# Side-chain changes in a nanobody directed at a Sporomusa nucleotidyltransferase domain

This site asks a binder to cover nonpolar side chains and pair with an exposed strand while accommodating the lysines, arginines and acidic residues around them. The target is a polymerase beta nucleotidyltransferase domain-containing protein from Sporomusa, possibly a single domain of it. All structures here are computed, and every binding outcome is a prediction from them, not a measurement.

Target sequence: MMDIHPRHEHIVKTILRRHVPDAAVYAFGSRVALTAKPHSDLDLVIVGKEEIPIHCMHLLEEAFADSDLPFRVDVLDWHVIPDDFRKHIIKCREAICTGDGSR

Starting nanobody (VHH): QVQLQESGGGSVQAGGSLRLSCVASGSVDDIFITDWYRQAPGKQRELVAGITSNGYTAYGDFVKGRFTISRDNAKNTVYLQMDSLKPEDTAVYYCAATGYGSLFGGPDYWGHGTQVTVSS

Folding the sequences together gives this model.
């Protein structure tokens, strides 16, 4: 689970569902490592079946910049990051997911 | 819609091996990650292993090389090979899957679980 206020999480999810409804999304960095401060960036990786078109990523970035969030949201495409970083994201997800995933 | 069916559980002596299978059906092309979780009585459910659609794997720290997750795409099946089993591995093991479109959540789909019992 991300270290983020529920109201901000709602804004983030609303934007993601509008712009990349067919992609899985994971957080990484300080918001999942329990080191975030209120103004820390939110770092996301977007996982489509294929690379997300550049204009779609641009629109997504604009939507976050125009939102009421008190922090920046940085987005990466799973298909354009290095293999070592992909392995890091899956491992970091595992570390966070060892907490109870609220069944 | 995805359905997951586990098999391969059972009883084994400490030091033994078991292979769990998870067969997926339905919209299987929508799966990004398939995971194995386990839950012992009185404990929280914990991630054992996961595998992505493109083959990246991850394991819980307690595994320490004893278990191997793998996938056979022709059969839409994910396996968990469990070697050097210990009594502490006794639990219900669940197959779970996360689809494209999932946001920050746990798995979207869950199997019914298969019991693994390891006797000393």
């Amino acid at each position: 689970m991300m270290d983020i206020h529920p109201r901000h999480e709602h804004i983030v999810k609303t934007i993601l569902r509008r712009h990349v409804p067919d992609a899985a999304v994971y957080a990484f960095g300080s918001r999942v490592a329990l080191t975030a401060k209120p103004h820390s960036d939110l770092d996301l990786v977007i996982v489509g079946k294929e690379e997300i078109p550049i204009h779609c990523m641009h629109l997504l970035e604009e939507a976050f910049a125009d939102s009421d969030l008190p922090f920046r949201v940085d987005v990466l495409d799973w298909h354009v990051i290095p293999d070592d970083f992909r392995k890091h994201i899956i491992k970091c997800r595992e570390a966070i997911c060892t907490g109870d995933g609220s069944r | 819609q995805v359905q997951l069916q586990e098999s391969g559980g059972g009883s084994v002596q400490a030091g033994g091996s078991l292979r769990l299978s998870c067969v997926a059906s339905g919209s299987v092309d929508d799966i990004f990650i398939t995971d194995w979780y386990r839950q012992a009585p009185g404990k929280q459910r914990e991630l054992v292993a996961g595998i992505t659609s493109n083959g990246y794997t991850a394991y819980g720290d307690f595994v320490k090389g004893r278990f191997t997750i793998s996938r056979d795409n022709a059969k839409n099946t994910v396996y968990l090979q469990m070697d050097s089993l210990k009594p502490e591995d006794t639990a219900v093991y669940y197959c779970a899957a996360t689809g494209y479109g999932s946001l920050f959540g746990g798995p979207d789909y869950w199997g019914h679980g298969t019991q693994v019992t390891v006797s000393s």

Residues are numbered sequentially along each chain, not by an antibody scheme. Each design is compared with the template, the best design up to that point.

## 1. I33A/F104W

I33A/F104W is expected to weaken the complex greatly. In CDR1, Ala33 only grazes target Arg93, against which Ile33 rests. In CDR3, Trp104 keeps the backbone hydrogen bond to target Val25 and most of the phenylalanine's contacts, losing Tyr26 but gaining Ile96 and a hydrogen bond to Glu9. Either the smaller residue or the bulkier ring could be responsible.

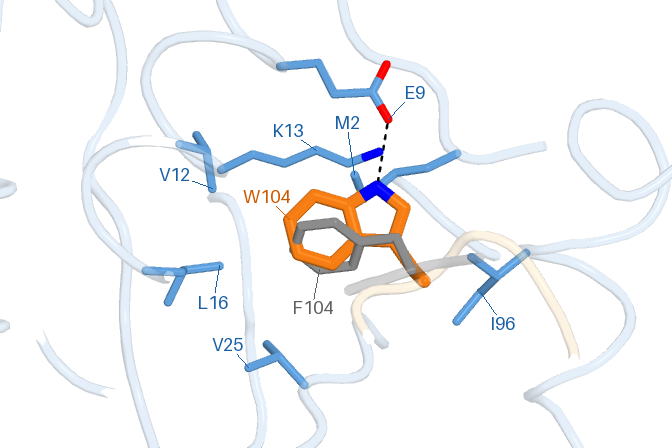
F104W is shown with the old side chain gray, the new one orange and target residues blue, including Met2, Glu9, Val12, Leu16 and Val25. The close-ups each come from a single predicted structure, whose polar contacts are dashed; the discussion ignores those that don't recur across predictions.

## 2. Y59H/Y100H

Y59H/Y100H renders the binder far less potent in the prediction, and no reliable bound arrangement emerges. Tyr59 in CDR2 has no consistent target contact, whereas Tyr100 in CDR3 lies against target Val47, Gly48 and Lys49. The smaller, more polar ring at position 100 is therefore the likelier cause, although the changes are not separated.

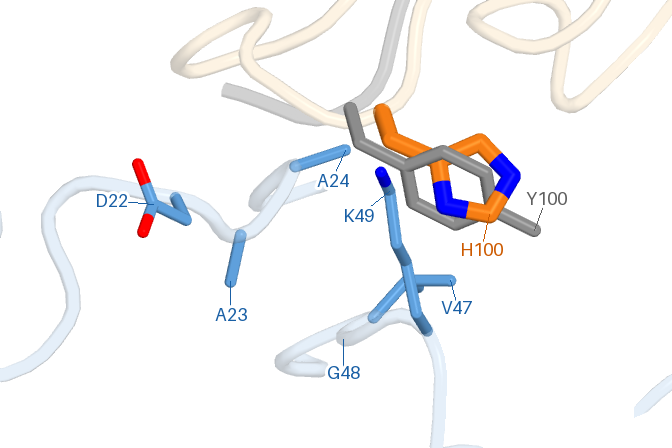
Y100H is shown near target Val47, Gly48 and Lys49.

## 3. Y100G

Relative to the template, Y100G is predicted to bind far worse. Glycine removes the ring covering target Val47, Gly48 and Lys49, and the binder's placement becomes uncertain. Lost packing, perhaps with added loop flexibility, is the probable reason.

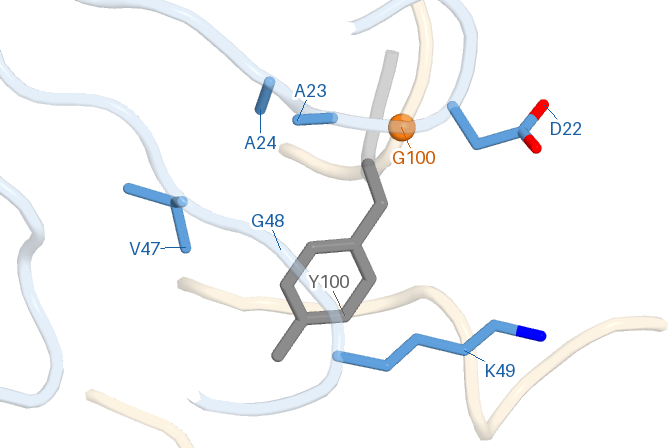
Y100G is shown with target Ala24, Val47, Gly48 and Lys49.

## 4. G101S

G101S is expected to leave the complex about as stable as before. Gly101 in CDR3 forms a backbone hydrogen bond with target Ala23, while serine merely brushes Pro21, Ala23 and Ala24. Binder Tyr100 gains backbone bonds to Ala23 and Ala24, which may compensate. The starting design remains the template.

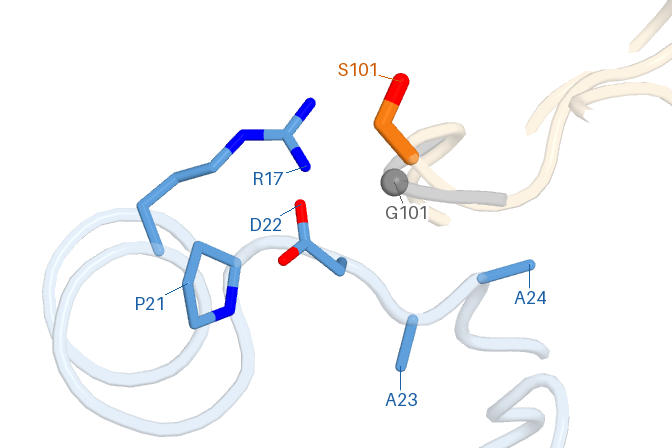
G101S is shown beside target Pro21, Asp22, Ala23 and Ala24.

## 5. Y56V/L103I

Y56V/L103I makes the binder more potent in the model. In CDR2, Val56 retains contact with target Arg86 and Lys87 but gives up the tyrosine's Trp78 contact and hydrogen bonds to Asp83 and Arg86. In CDR3, Ile103 meets the same target residues as leucine: Lys13, Leu16, Arg17 and Val25. Binder Thr52 now reaches target Trp78, while framework Leu47 leaves target Glu94. These contacts do not readily explain the gain. Both changes enter the template.

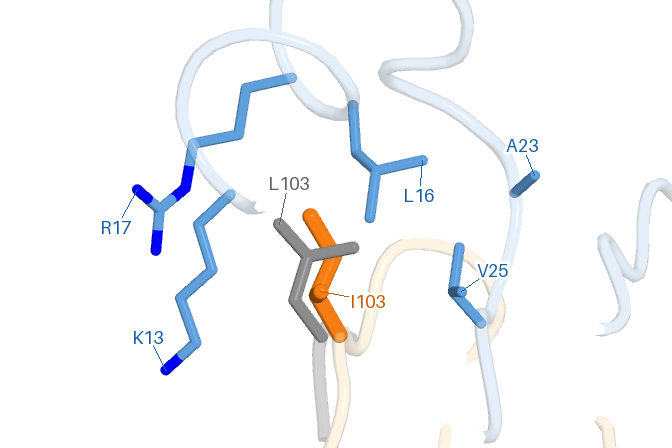
L103I is shown among target Lys13, Leu16, Arg17 and Val25.

## 6. I33T/G101A

Against the new template, I33T/G101A is predicted to bind worse. Thr33 replaces isoleucine's packing against target Ile90 and Arg93 with a hydrogen bond to Arg93. Ala101 loses the backbone bond to target Ala23, this time without a compensating bond from binder Tyr100. Either loss may contribute.

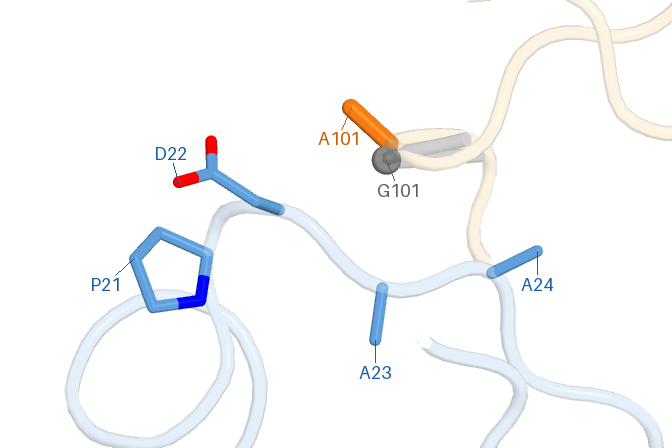
G101A is shown next to target Pro21, Asp22, Ala23 and Ala24.

## 7. F32P/G101P

F32P/G101P is expected to destabilize the complex severely, and the model yields no dependable pose. The first change removes the CDR1 ring seated among target Tyr26, Val47, Trp78 and Ile90. The second replaces a glycine bonded to the backbone of target Ala23. Proline lacks an amide hydrogen and restricts the backbone, so it could disrupt either loop.

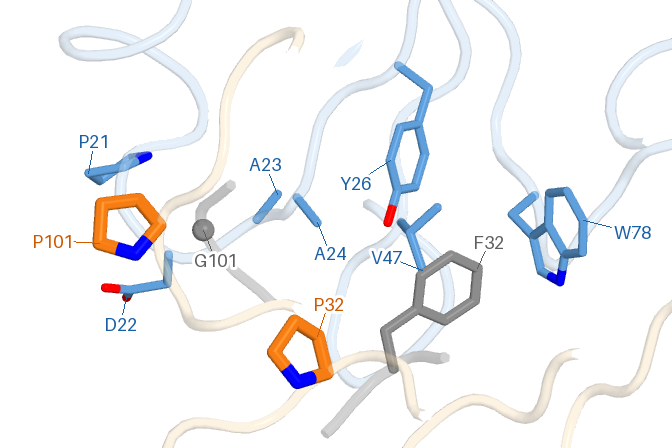
F32P and G101P are shown with target Ala23, Tyr26, Val47 and Trp78.

## 8. F32Y

F32Y leaves the binder with much lower predicted potency and no trustworthy placement. Tyrosine adds only a hydroxyl to the ring enclosed by target Tyr26, Val47, Trp78 and Ile90. This suggests a snug, largely nonpolar pocket with neither room nor a suitable partner for that group.

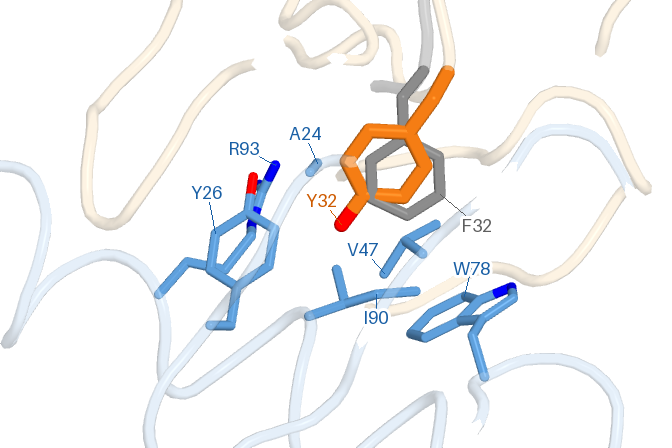
F32Y is shown among target Tyr26, Val47, Trp78 and Ile90.

## 9. G105L/P107D

Compared with the template, G105L/P107D is predicted to bind far worse. Both CDR3 positions make only marginal contact: Gly105 with target Tyr26 and Pro107 with Glu94 before, Leu105 with Lys13, Tyr26 and Arg103 and Asp107 with Arg93 and Arg103 after. However, binder Phe104 loses its contact with target Tyr26. The original glycine and proline may shape the loop that positions this ring.

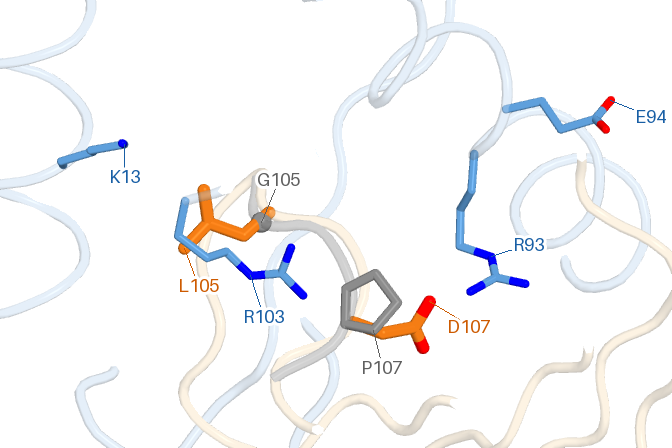
G105L and P107D are shown with target Lys13, Arg93, Glu94 and Arg103.

## 10. F32V/V56Q

F32V/V56Q is expected to weaken the complex substantially. Of the phenylalanine's target partners, Val32 keeps only Val47. Gln56 retains target Arg86 and trades Lys87 for a hydrogen bond to Asp83, while binder Phe104 again loses target Tyr26. An underfilled pocket at position 32 is plausible, but the glutamine may share the cost.

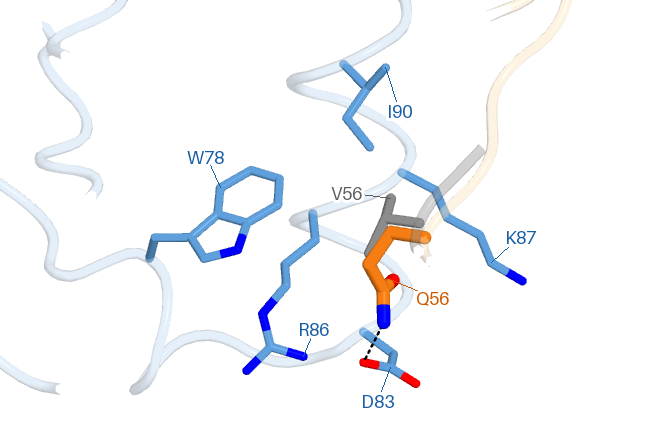
V56Q is shown near target Asp83, Arg86 and Lys87.

## 11. F104S

F104S sharply reduces the binder's predicted potency. Phe104 contacts target Met2, Glu9, Val12, Lys13, Val25, Tyr26 and Leu44. Serine loses all of these, and its backbone bonds to target Ile96 instead of Val25. Binder Ile103 also loses target Leu16. A sizeable nonpolar side chain appears necessary to hold the loop on the strand.

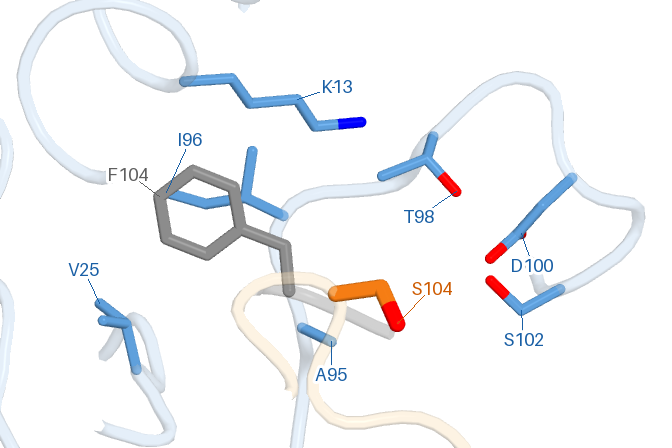
F104S is shown with target Lys13, Val25 and Ile96.

## 12. Y100R/S102N

Relative to the template, Y100R/S102N is predicted to bind far worse, with no well-defined pose. Arginine replaces the ring lying against target Val47, Gly48 and Lys49, potentially bringing like charges together. Asparagine enlarges the CDR3 serine whose backbone pairs with target Val25. Their effects cannot be separated.

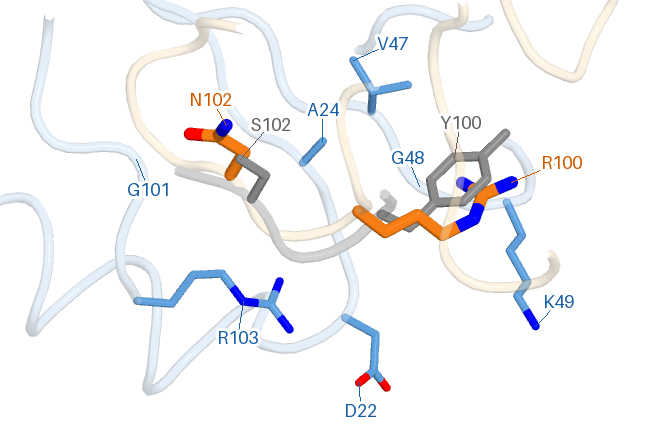
Y100R and S102N are shown with target Ala24, Val47, Gly48 and Lys49.

## 13. N54D

N54D is expected to strengthen the complex. Asn54 in CDR2 scarcely reaches target Trp78, whereas aspartate both lies against it and hydrogen-bonds to it. A carboxylate is a good acceptor for the indole NH, which probably explains the gain. Asp54 joins the template.

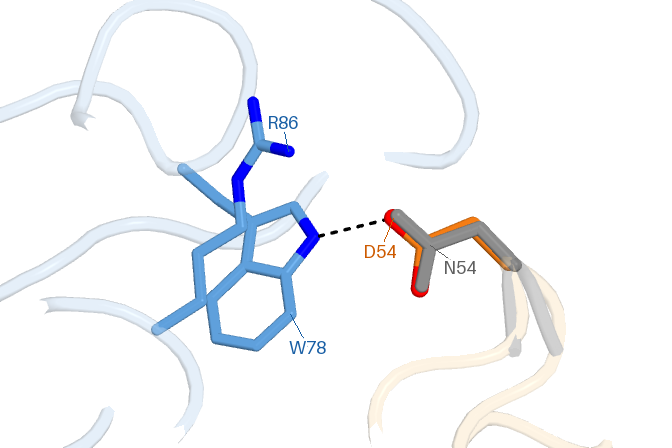
N54D is shown beside target Trp78 and Arg86.

## 14. I33V/F104M

I33V/F104M leaves the binder's predicted potency about the same. Val33 keeps target Arg93 but loses Ile90. Met104 preserves the backbone bond to target Val25 and contacts with Met2, Val12 and Lys13, gaining Leu16 while losing Glu9, Tyr26 and Leu44. A flexible hydrophobic chain can apparently stand in for the ring. Neither change is retained.

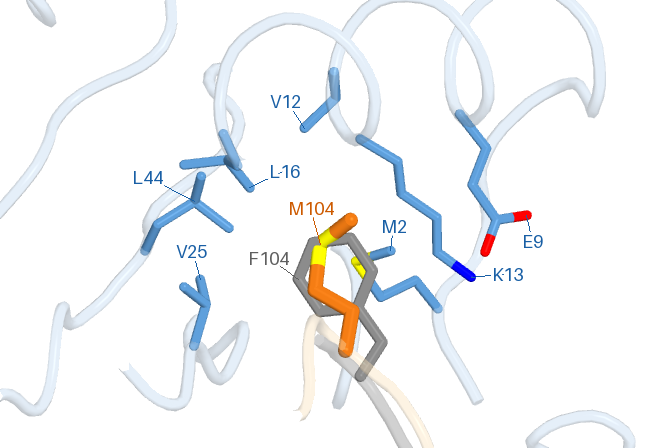
F104M is shown among target Met2, Val12, Lys13, Leu16 and Val25.

## 15. D29S/I103L

D29S/I103L is predicted to bind about as well as the template. In CDR1, aspartate and serine alike only skim target Lys49. Leu103 adds target Arg17 to the Lys13, Leu16 and Val25 contacts of isoleucine. Binder Phe104 gains target Leu16, while binder Asp54 loses its packing against target Trp78. The two isomers seem broadly interchangeable at position 103, and the template stays as it is.

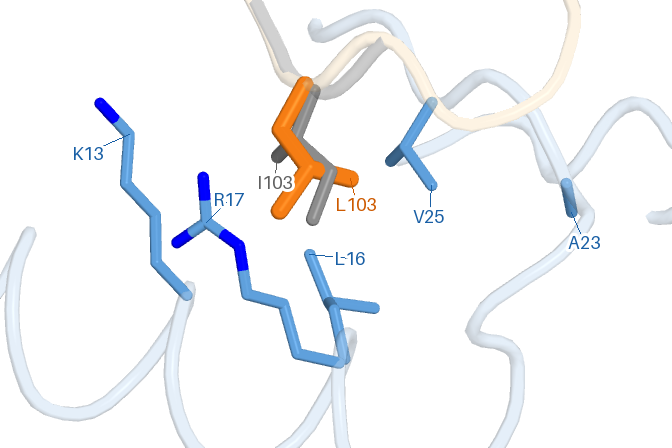
I103L is shown with target Lys13, Leu16, Arg17 and Val25.

## 16. A58E/T98V

A58E/T98V is expected to strengthen the complex. Ala58 in CDR2 touches target Ile90 and Lys91; glutamate keeps Ile90 and exchanges Lys91 for a salt bridge with Arg93. Binder Val56 also gains target Ile90. In CDR3, Val98 stays peripheral, grazing target Tyr26, as threonine does, and now Arg93. The charge pair is the more evident explanation, though it is not tested alone. Both changes are kept.

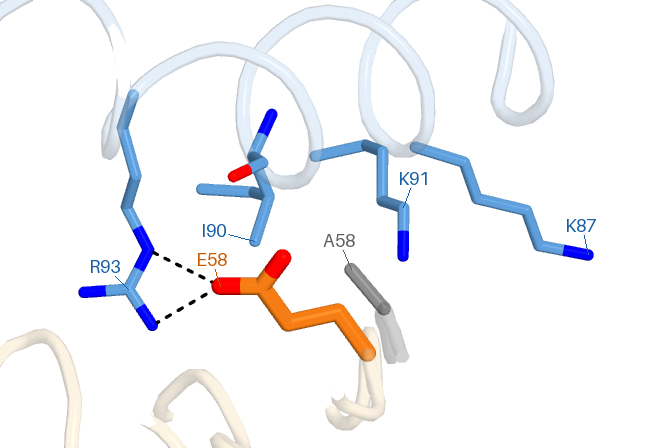
A58E is shown with target Lys87, Ile90, Lys91 and Arg93.

## The resulting nanobody

Design 16, carrying N54D/Y56V/A58E/T98V/L103I, is the best overall. It is predicted to bind far better than the start, with a confidently modeled interface.

Final sequence: QVQLQESGGGSVQAGGSLRLSCVASGSVDDIFITDWYRQAPGKQRELVAGITSDGVTEYGDFVKGRFTISRDNAKNTVYLQMDSLKPEDTAVYYCAAVGYGSIFGGPDYWGHGTQVTVSS

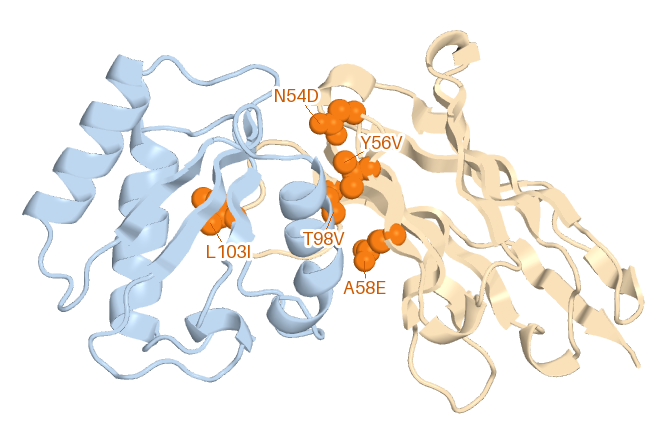
The final complex is shown with the target pale blue, the binder pale orange and side chains that differ from the start as orange spheres.

## What the target wants from a binder

The predictions favor an interface built on binder Phe32, Tyr100 and a large hydrophobic residue at 104. Phe32 fills the pocket between target Tyr26, Val47, Trp78 and Ile90, and Tyr100 covers target Val47 to Lys49. Phenylalanine, or apparently methionine, suits position 104, beside leucine or isoleucine at 103. Binder Gly101, Ser102 and Phe104 pair through their backbones with target Ala23 and Val25.

Around this core, the models favor compact aliphatic residues at binder positions 33 and 56 and well-placed acids. Binder Asp54 hydrogen-bonds to target Trp78, Asp35 and Glu58 pair with target Arg93, and Asp30 pairs with target Lys49. The final model adds salt bridges from binder Asp61 to target Lys91 and from binder Asp108 to target Arg103, though neither position is varied.

The predictions argue against adding a hydroxyl at position 32, removing the ring at 100 or placing a small polar residue at 104. Prolines at 32 and 101, tryptophan at 104 and replacement of Gly105 and Pro107 also warrant caution, although each appears only in paired changes.